# Mutating a minibinder against a GIY-YIG domain protein

The target is a GIY-YIG domain-containing protein from Eubacteriales.

Target sequence: MFDWNRDGKVDPVDIDIWLGYDDDNDNNSPITIDLNGHTFSFVQELEPKRNFWGKIKEFSPQAVLFKKDQKPLHRFGLETFCRFSLNSSRYYGAKGVYALLDETYLLYVGKTDNLAQRINYDYGLISAKDCYLGSPETNCKINSLIRYKYQNGERTFLFFLETDNADVIEQDLVNSLRPPVNLI

Starting minibinder: MNLRFPLPYLLILRRDMKRELRKGAKDKRVSKRLSRYYLRFERKYGKELKEMAKEFPNDPEMRKLYKKVMKVFRQVRRLYRRLERERKKQ

Here is the predicted structure of the unmutated complex.
Amino acid sequence: MFDWNRDGKVDPVDIDIWLGYDDDNDNNSPITIDLNGHTFSFVQELEPKRNFWGKIKEFSPQAVLFKKDQKPLHRFGLETFCRFSLNSSRYYGAKGVYALLDETYLLYVGKTDNLAQRINYDYGLISAKDCYLGSPETNCKINSLIRYKYQNGERTFLFFLETDNADVIEQDLVNSLRPPVNLI
Amino acid sequence: MNLRFPLPYLLILRRDMKRELRKGAKDKRVSKRLSRYYLRFERKYGKELKEMAKEFPNDPEMRKLYKKVMKVFRQVRRLYRRLERERKKQ
Repeated sequence: MFDWNRDGKVDPVDIDIWLGYDDDNDNNSPITIDLNGHTFSFVQELEPKRNFWGKIKEFSPQAVLFKKDQKPLHRFGLETFCRFSLNSSRYYGAKGVYALLDETYLLYVGKTDNLAQRINYDYGLISAKDCYLGSPETNCKINSLIRYKYQNGERTFLFFLETDNADVIEQDLVNSLRPPVNLI
Repeated sequence: MNLRFPLPYLLILRRDMKRELRKGAKDKRVSKRLSRYYLRFERKYGKELKEMAKEFPNDPEMRKLYKKVMKVFRQVRRLYRRLERERKKQ
């Protein structure tokens, strides 16, 4: 009975219900965000794979390498990782700029010649080699950030701008918006 | 708070809730998770969003964005209430 005025305040939502509220009725419209004059389209939530019990599946591929000539782990190589992937194959070979957002902030901006490769394999499937000095830290950084956020009840969302001008736009956005994950 | 960022989140949450309600809210785990997403957002940002109307008296573009954000926020709250009603029937 009290579903439209639960906080006890006079709220315009009750008026909307009364007046036959006619907003969009499905999800056909693209969801977009403007980042410093560039329009990005929503691709997908990057939800990590979960086990039967609903917990985030965790992976530690660096634990498999017990060889005598192991280099030290880099600072994100110590983390526990998750797995995620894109649902659609249409991003294979897609060149452009991608943005990772949480609920209210821009977290990271990057560029790619192949969005599906970047998300499904570089970030979404951490290899043992990714964890050790000599490999870039970014793969482990992004993966472990996503795992951490979901374990804390948060969400991450992928937006994409397909473009041949990825270098210029990515540099513009990093310089102008200073996404915090780019800076660490 | 930058109002440009809550809007895509709220639109995505609205889409997710509409989709689950079209399915009859049959997946209790998904329904519970969507409810938690709303409650977390409302608890963390709900008061700040309601107060921000006072911060843009001379910026018509920001006032337009605020009205859109609040419209979608209220839609999400209504969907949350429907989702909770469907969960409680079970």

All structures and mutation effects described here come from computation, not from experiment.

## The third helix and the region around target Arg155

With lysine in place of Arg81, in the binder's third helix, predicted binding is about the same. The arginine rests against target Arg6 despite their like charges, while lysine makes no lasting contact. That pairing seems to contribute little, and the starting design remains the parent.

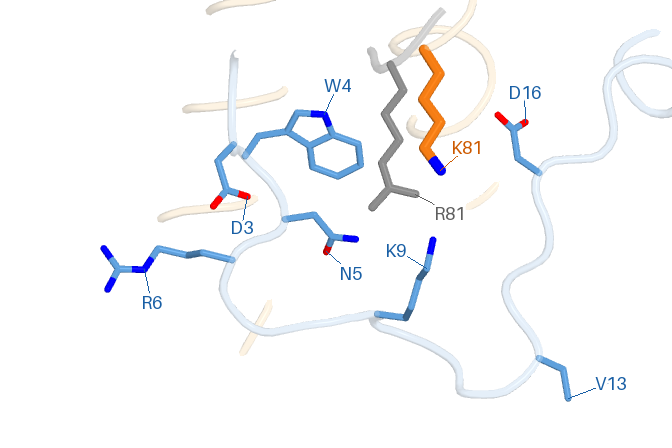
Lysine in place of Arg81 near target Arg6 and its neighbors, with the old side chain gray, the new one orange and target residues blue. Dashes in these pictures mark polar contacts in a single prediction; only those that persist from model to model count as bonds in the text.

Glutamine in place of Tyr37, in the second helix, is predicted to destabilize the complex greatly. Both residues lie against target Arg155, and glutamine adds a hydrogen bond, but the binder docks differently. An aromatic face probably supports the flat guanidinium group better than a flexible amide does.

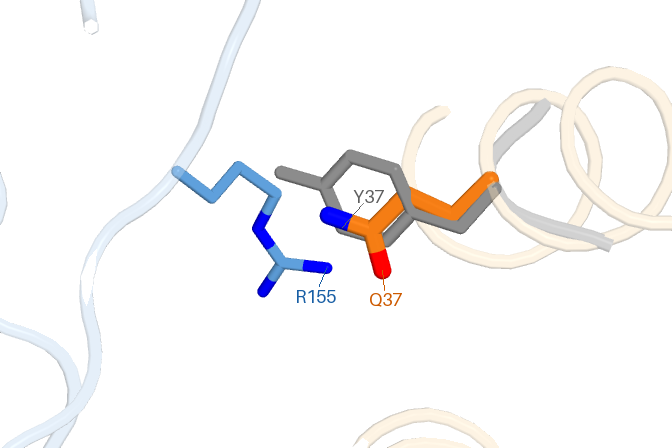
Glutamine in place of Tyr37 beside target Arg155, with the old binder overlaid on the new pose.

A first-helix mutant with histidine in place of Phe5 and isoleucine in place of Leu13 ranks far lower. Phe5 nestles against target Ile33, Thr104, Tyr105 and Leu106, and the more polar histidine keeps none of these contacts. Position 13 only grazes target Arg155 either way, so Phe5 is the likelier cause, though the pair cannot be separated.

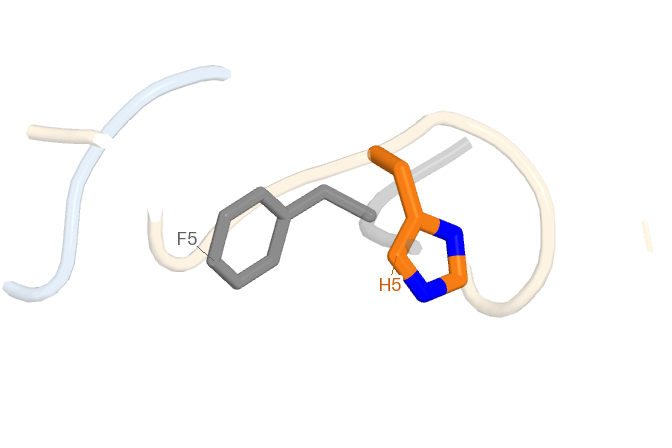
Histidine in place of Phe5, with the old binder overlaid on the new pose and no target residue near enough to draw.

Tyrosine in place of Asp16, also in the first helix, brings a large predicted loss. The aspartate sits near the like-charged target Glu45 but forms a salt bridge with target Arg155. The mutant cannot be placed reliably, perhaps because it gives up that bridge and adds bulk.

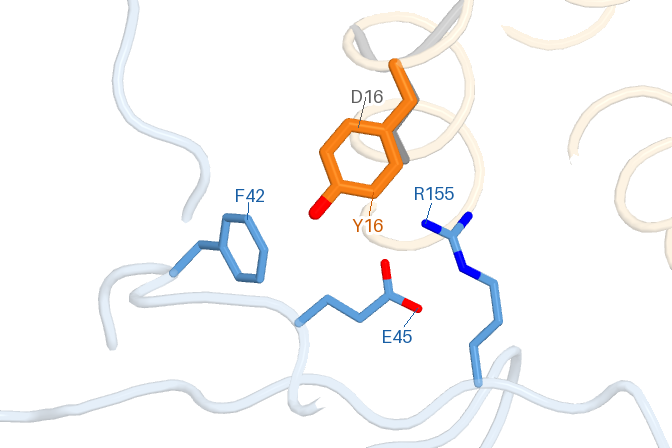
Tyrosine in place of Asp16, overlaid on the earlier pose with target Phe42, Glu45 and Arg155.

## The target's Arg50 loop and hydrophobic patch

Tyrosine in place of Arg33, in the second helix, makes a poorer predicted binder. Arginine pairs with target Glu47 while sitting close to the positive target Arg50. Tyrosine leans on Arg50 and hydrogen-bonds to it and to the target's Gly54 backbone, which apparently does not repay the lost salt bridge.

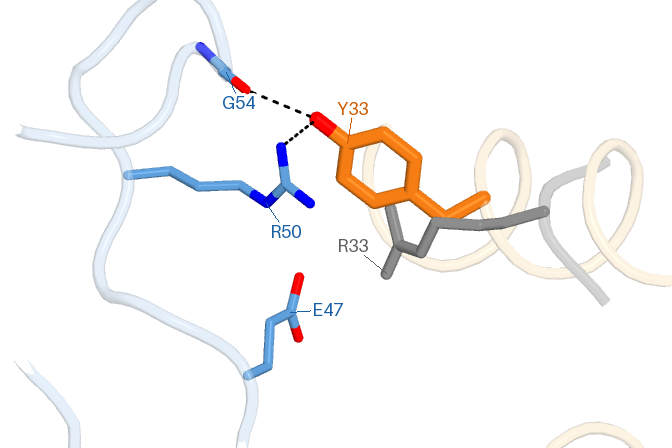
Tyrosine in place of Arg33 among target Glu47, Arg50 and Gly54.

Leucine in place of Ile12, in the first helix, is predicted to diminish binding sharply. Leucine keeps the contacts with target Phe42 and Phe157 and adds target Ile31. However, the binder shifts, and its Phe5, Pro8 and Leu11 lose target Leu106, Ile33 and Ile31, respectively. The two side chains are isomers, which suggests that shape matters here as well as hydrophobicity.

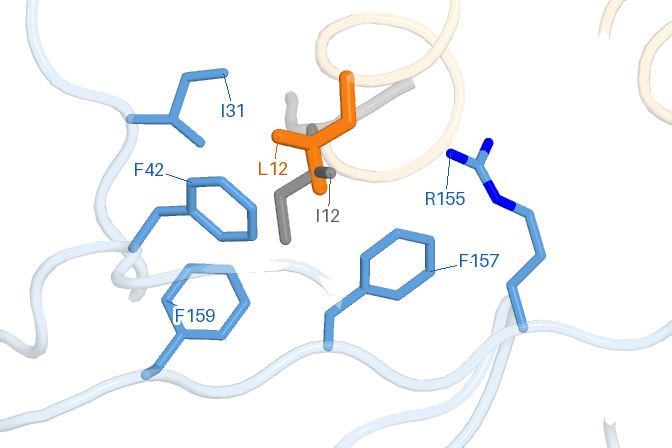
Leucine in place of Ile12 with target Ile31, Phe42, Phe157 and nearby residues.

Combining phenylalanine in place of Leu11 with lysine in place of Arg74 gives a predicted loss. The first-helix ring reaches beyond target Ile31 to Leu19 and Asp22, but the third-helix lysine gives up arginine's contacts with target Pro12 and Val13. Binder Phe5 also leaves target Leu106. Either mutation could be responsible.

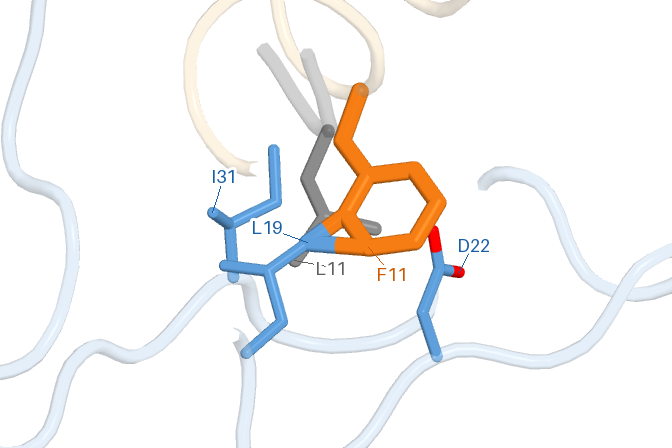
Phenylalanine in place of Leu11 beside target Leu19, Asp22 and Ile31.

Isoleucine in place of Arg29, early in the second helix, is predicted to stabilize the complex. Arginine hydrogen-bonds to the backbone of target Phe52, whereas isoleucine only brushes Phe52, Trp53 and Gly54. In the shifted pose, binder Leu11 meets target Tyr21 and binder Arg33 lies against target Arg50. A compact nonpolar residue may suit this aromatic loop, though such light contacts hardly explain the gain. This mutant becomes the parent.

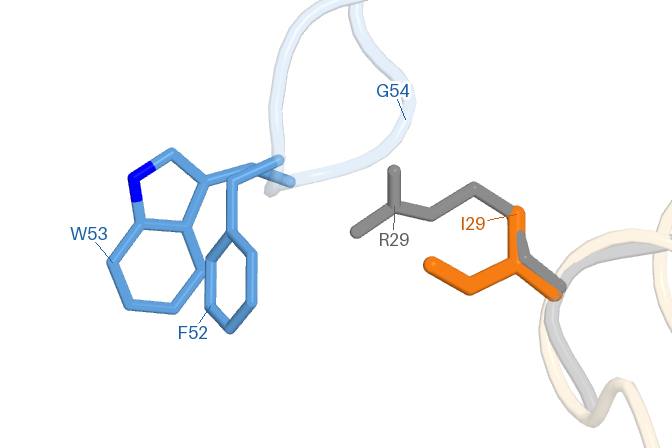
Isoleucine in place of Arg29 near target Phe52, Trp53 and Gly54, with the old binder overlaid on the new pose.

Lysine in place of Arg14, together with lysine in place of Val30, is predicted to boost binding. Position 14, in the first helix, loses only a glancing contact with target Tyr21. In the second helix, where valine had no regular partner, Lys30 forms salt bridges with target Glu45 and Glu47, despite the nearby target Arg155. Binder Arg33 releases Glu47, and binder Asp27 pairs with target Arg50. The rearranged charges plausibly help, but neither mutation is tested alone. Both pass into the new parent.

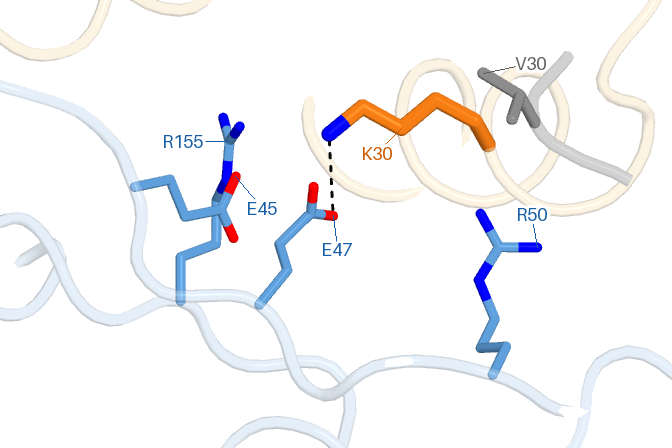
Lysine in place of Val30 among target Glu45, Glu47, Arg50 and Arg155.

The mutant with valine in place of Ile12 and histidine in place of Arg33 ranks lower. The smaller valine keeps target Phe42 and Phe157 but no longer reaches Ile31. In this parent, Arg33 lies on target Tyr150 and bonds to its backbone; histidine instead bonds to the Tyr150 side chain and touches target Arg50. The salt bridges from binder Asp27 to Arg50 and from binder Lys30 to target Glu45 also break, and the loss cannot be assigned to one mutation.

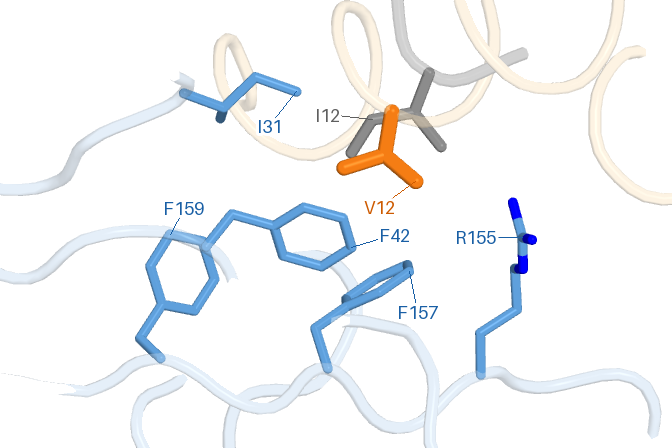
Valine in place of Ile12 with target Ile31, Phe42, Phe157 and nearby residues.

## The first helix and the edge near target Trp4

Glutamine in place of Arg4, near the start of the first helix, leaves the ranking essentially unchanged. Arginine skims target Glu103 and Thr104, and glutamine skims target Ile33 and Asp34. The position appears peripheral, and the parent stays.

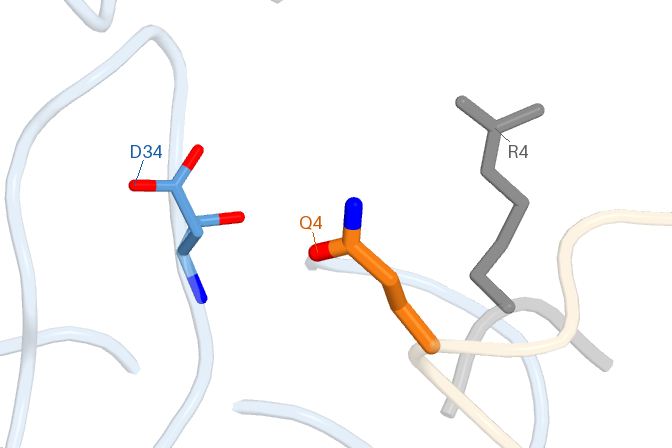
Glutamine in place of Arg4 near target Asp34, with the old binder overlaid on the new pose.

Aspartate in place of Phe5, combined with valine in place of Ile12, is predicted to destabilize the complex severely. In the parent, Phe5 touches target Leu101, and Ile12 covers target Ile31, Phe42 and Phe157. No dependable pose emerges for the mutant. A charge on a nonpolar surface is probably costly, although the shorter valine may contribute.

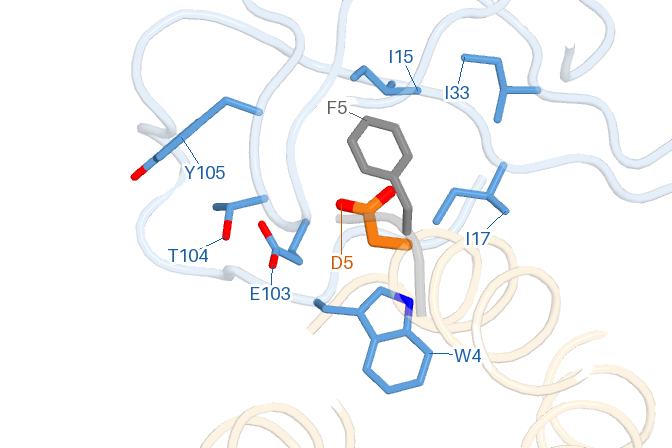
Aspartate in place of Phe5, overlaid on the earlier pose with target residues including Ile33, Glu103, Thr104 and Tyr105.

Phenylalanine in place of Leu49, in the second helix, has little predicted effect. Leucine touches target Trp4, and the larger ring finds no consistent partner, so this contact seems dispensable. The mutation is not kept.

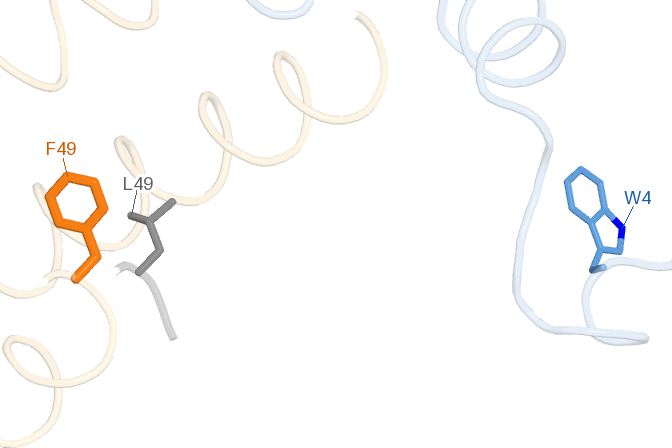
Phenylalanine in place of Leu49 near target Trp4.

Further along that helix, isoleucine in place of Met52 ranks level with the parent and is also left behind. Neither side chain engages the target steadily, which fits the neutral result.

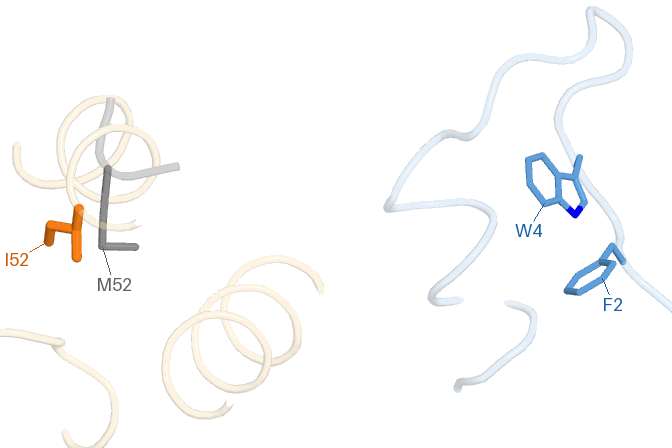
Isoleucine in place of Met52 near target Phe2 and Trp4.

Tryptophan in place of Ile12 makes a much poorer predicted binder. Isoleucine fits against target Ile31, Phe42 and Phe157, while the mutant's pose is too uncertain to assign contacts. Taken with the leucine and valine mutants, this suggests a site closely matched to isoleucine's size and branching.

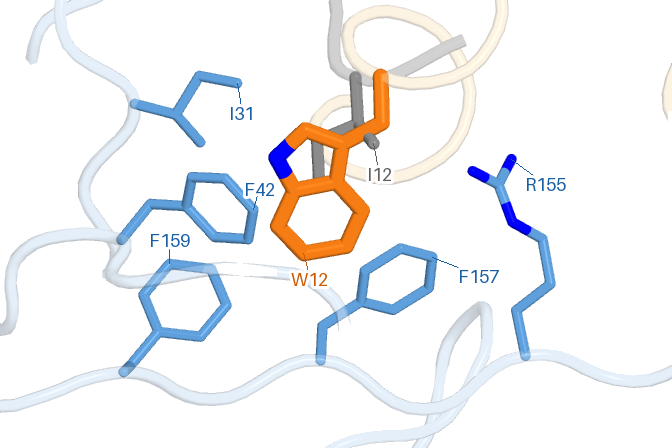
Tryptophan in place of Ile12 with target Ile31, Phe42, Phe157 and nearby residues.

## The binder's loop and the flanks of the first helix

Histidine in place of Asp27, in the loop before the second helix, causes a large predicted loss. The salt bridge to target Arg50 disappears, and histidine finds no substitute. Binder Ile29 also leaves Arg50, and binder Lys30 parts from target Glu45 and Glu47. In this parent, the aspartate may hold the whole charged cluster in position.

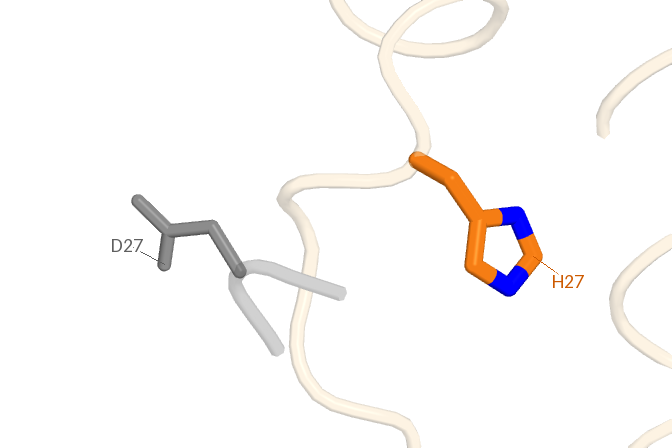
Histidine in place of Asp27, with the old binder overlaid on the new pose and no target residue near enough to draw.

Leucine in place of Pro6, in the first helix, yields a predicted gain. Proline has no persistent target contact, while leucine lies along target Glu103. The neighboring binder Phe5 gains target Ile33, Glu103 and Leu106. Removing proline restores a backbone NH and may let the helix seat Phe5 more fully. The gain comes even though binder Pro8 leaves Ile33 and the bridges from binder Asp27 to target Arg50 and binder Lys30 to target Glu45 are lost. This mutant becomes the parent.

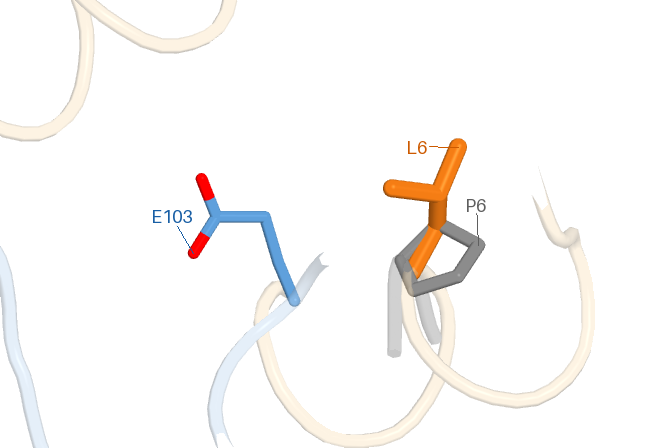
Leucine in place of Pro6 beside target Glu103, with the old binder overlaid on the new pose.

Restoring arginine in place of Lys14 makes no appreciable difference to predicted binding. Lysine now forms a salt bridge with target Asp26, which arginine scarcely reaches, while binder Lys18 gains a hydrogen bond to target Asn27. Either basic residue seems acceptable, and lysine stays.

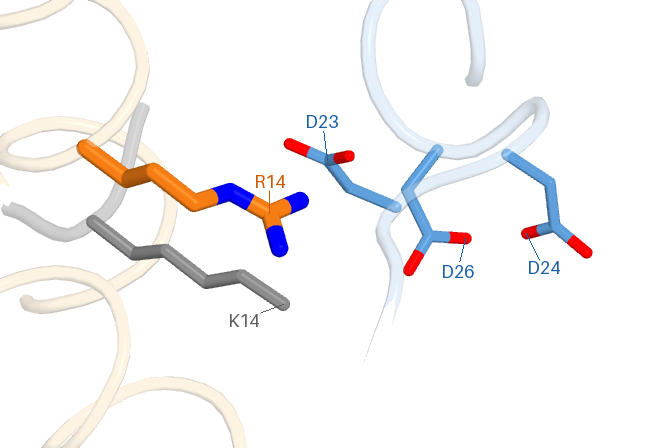
Arginine in place of Lys14 near target Asp23, Asp24 and Asp26.

## The interface as a whole

The best design carries Leu6, Lys14, Ile29 and Lys30. It ranks far higher than the starting design, and its interface is predicted with confidence.

Final minibinder: MNLRFLLPYLLILKRDMKRELRKGAKDKIKSKRLSRYYLRFERKYGKELKEMAKEFPNDPEMRKLYKKVMKVFRQVRRLYRRLERERKKQ

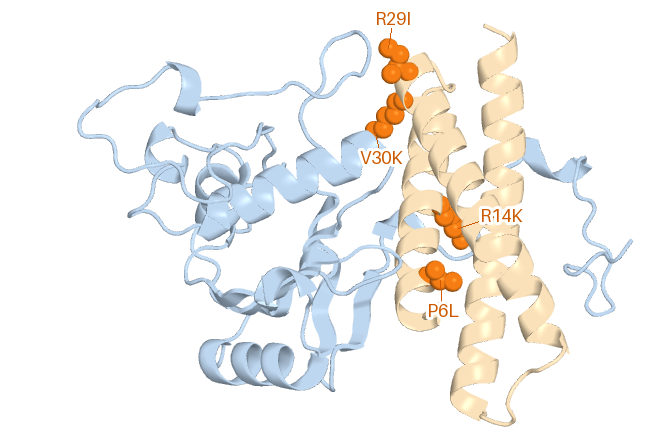
The final complex, with the target pale blue, the binder pale orange and side chains that differ from the start shown as orange spheres.

The predictions favor a well-fitted nonpolar face on the binder's first helix. Phe5 covers target Ile33, Leu35, Leu101, Tyr105 and Leu106, with leucine preferred to proline beside it. Ile12 fits target Ile31, Phe42 and Phe157. Mutants with a polar residue at position 5, or with any replacement tried at position 12, all rank lower.

Around that core, the predictions favor Asp16 for its charge and Tyr37 for its ring, both against target Arg155. Toward the target's Arg50 loop, they favor nonpolar Ile29 and positive Arg33, which pairs with target Glu47. Asp27 is worth keeping even though its salt bridge is absent from the final model. Lys30 likewise ends with no steady contact, so its own contribution is uncertain. Binder positions 4, 14, 49, 52 and 81 tolerate the changes tried. What the predictions disfavor is disturbing the core or its neighboring charges, even for a side chain that makes new contacts of its own.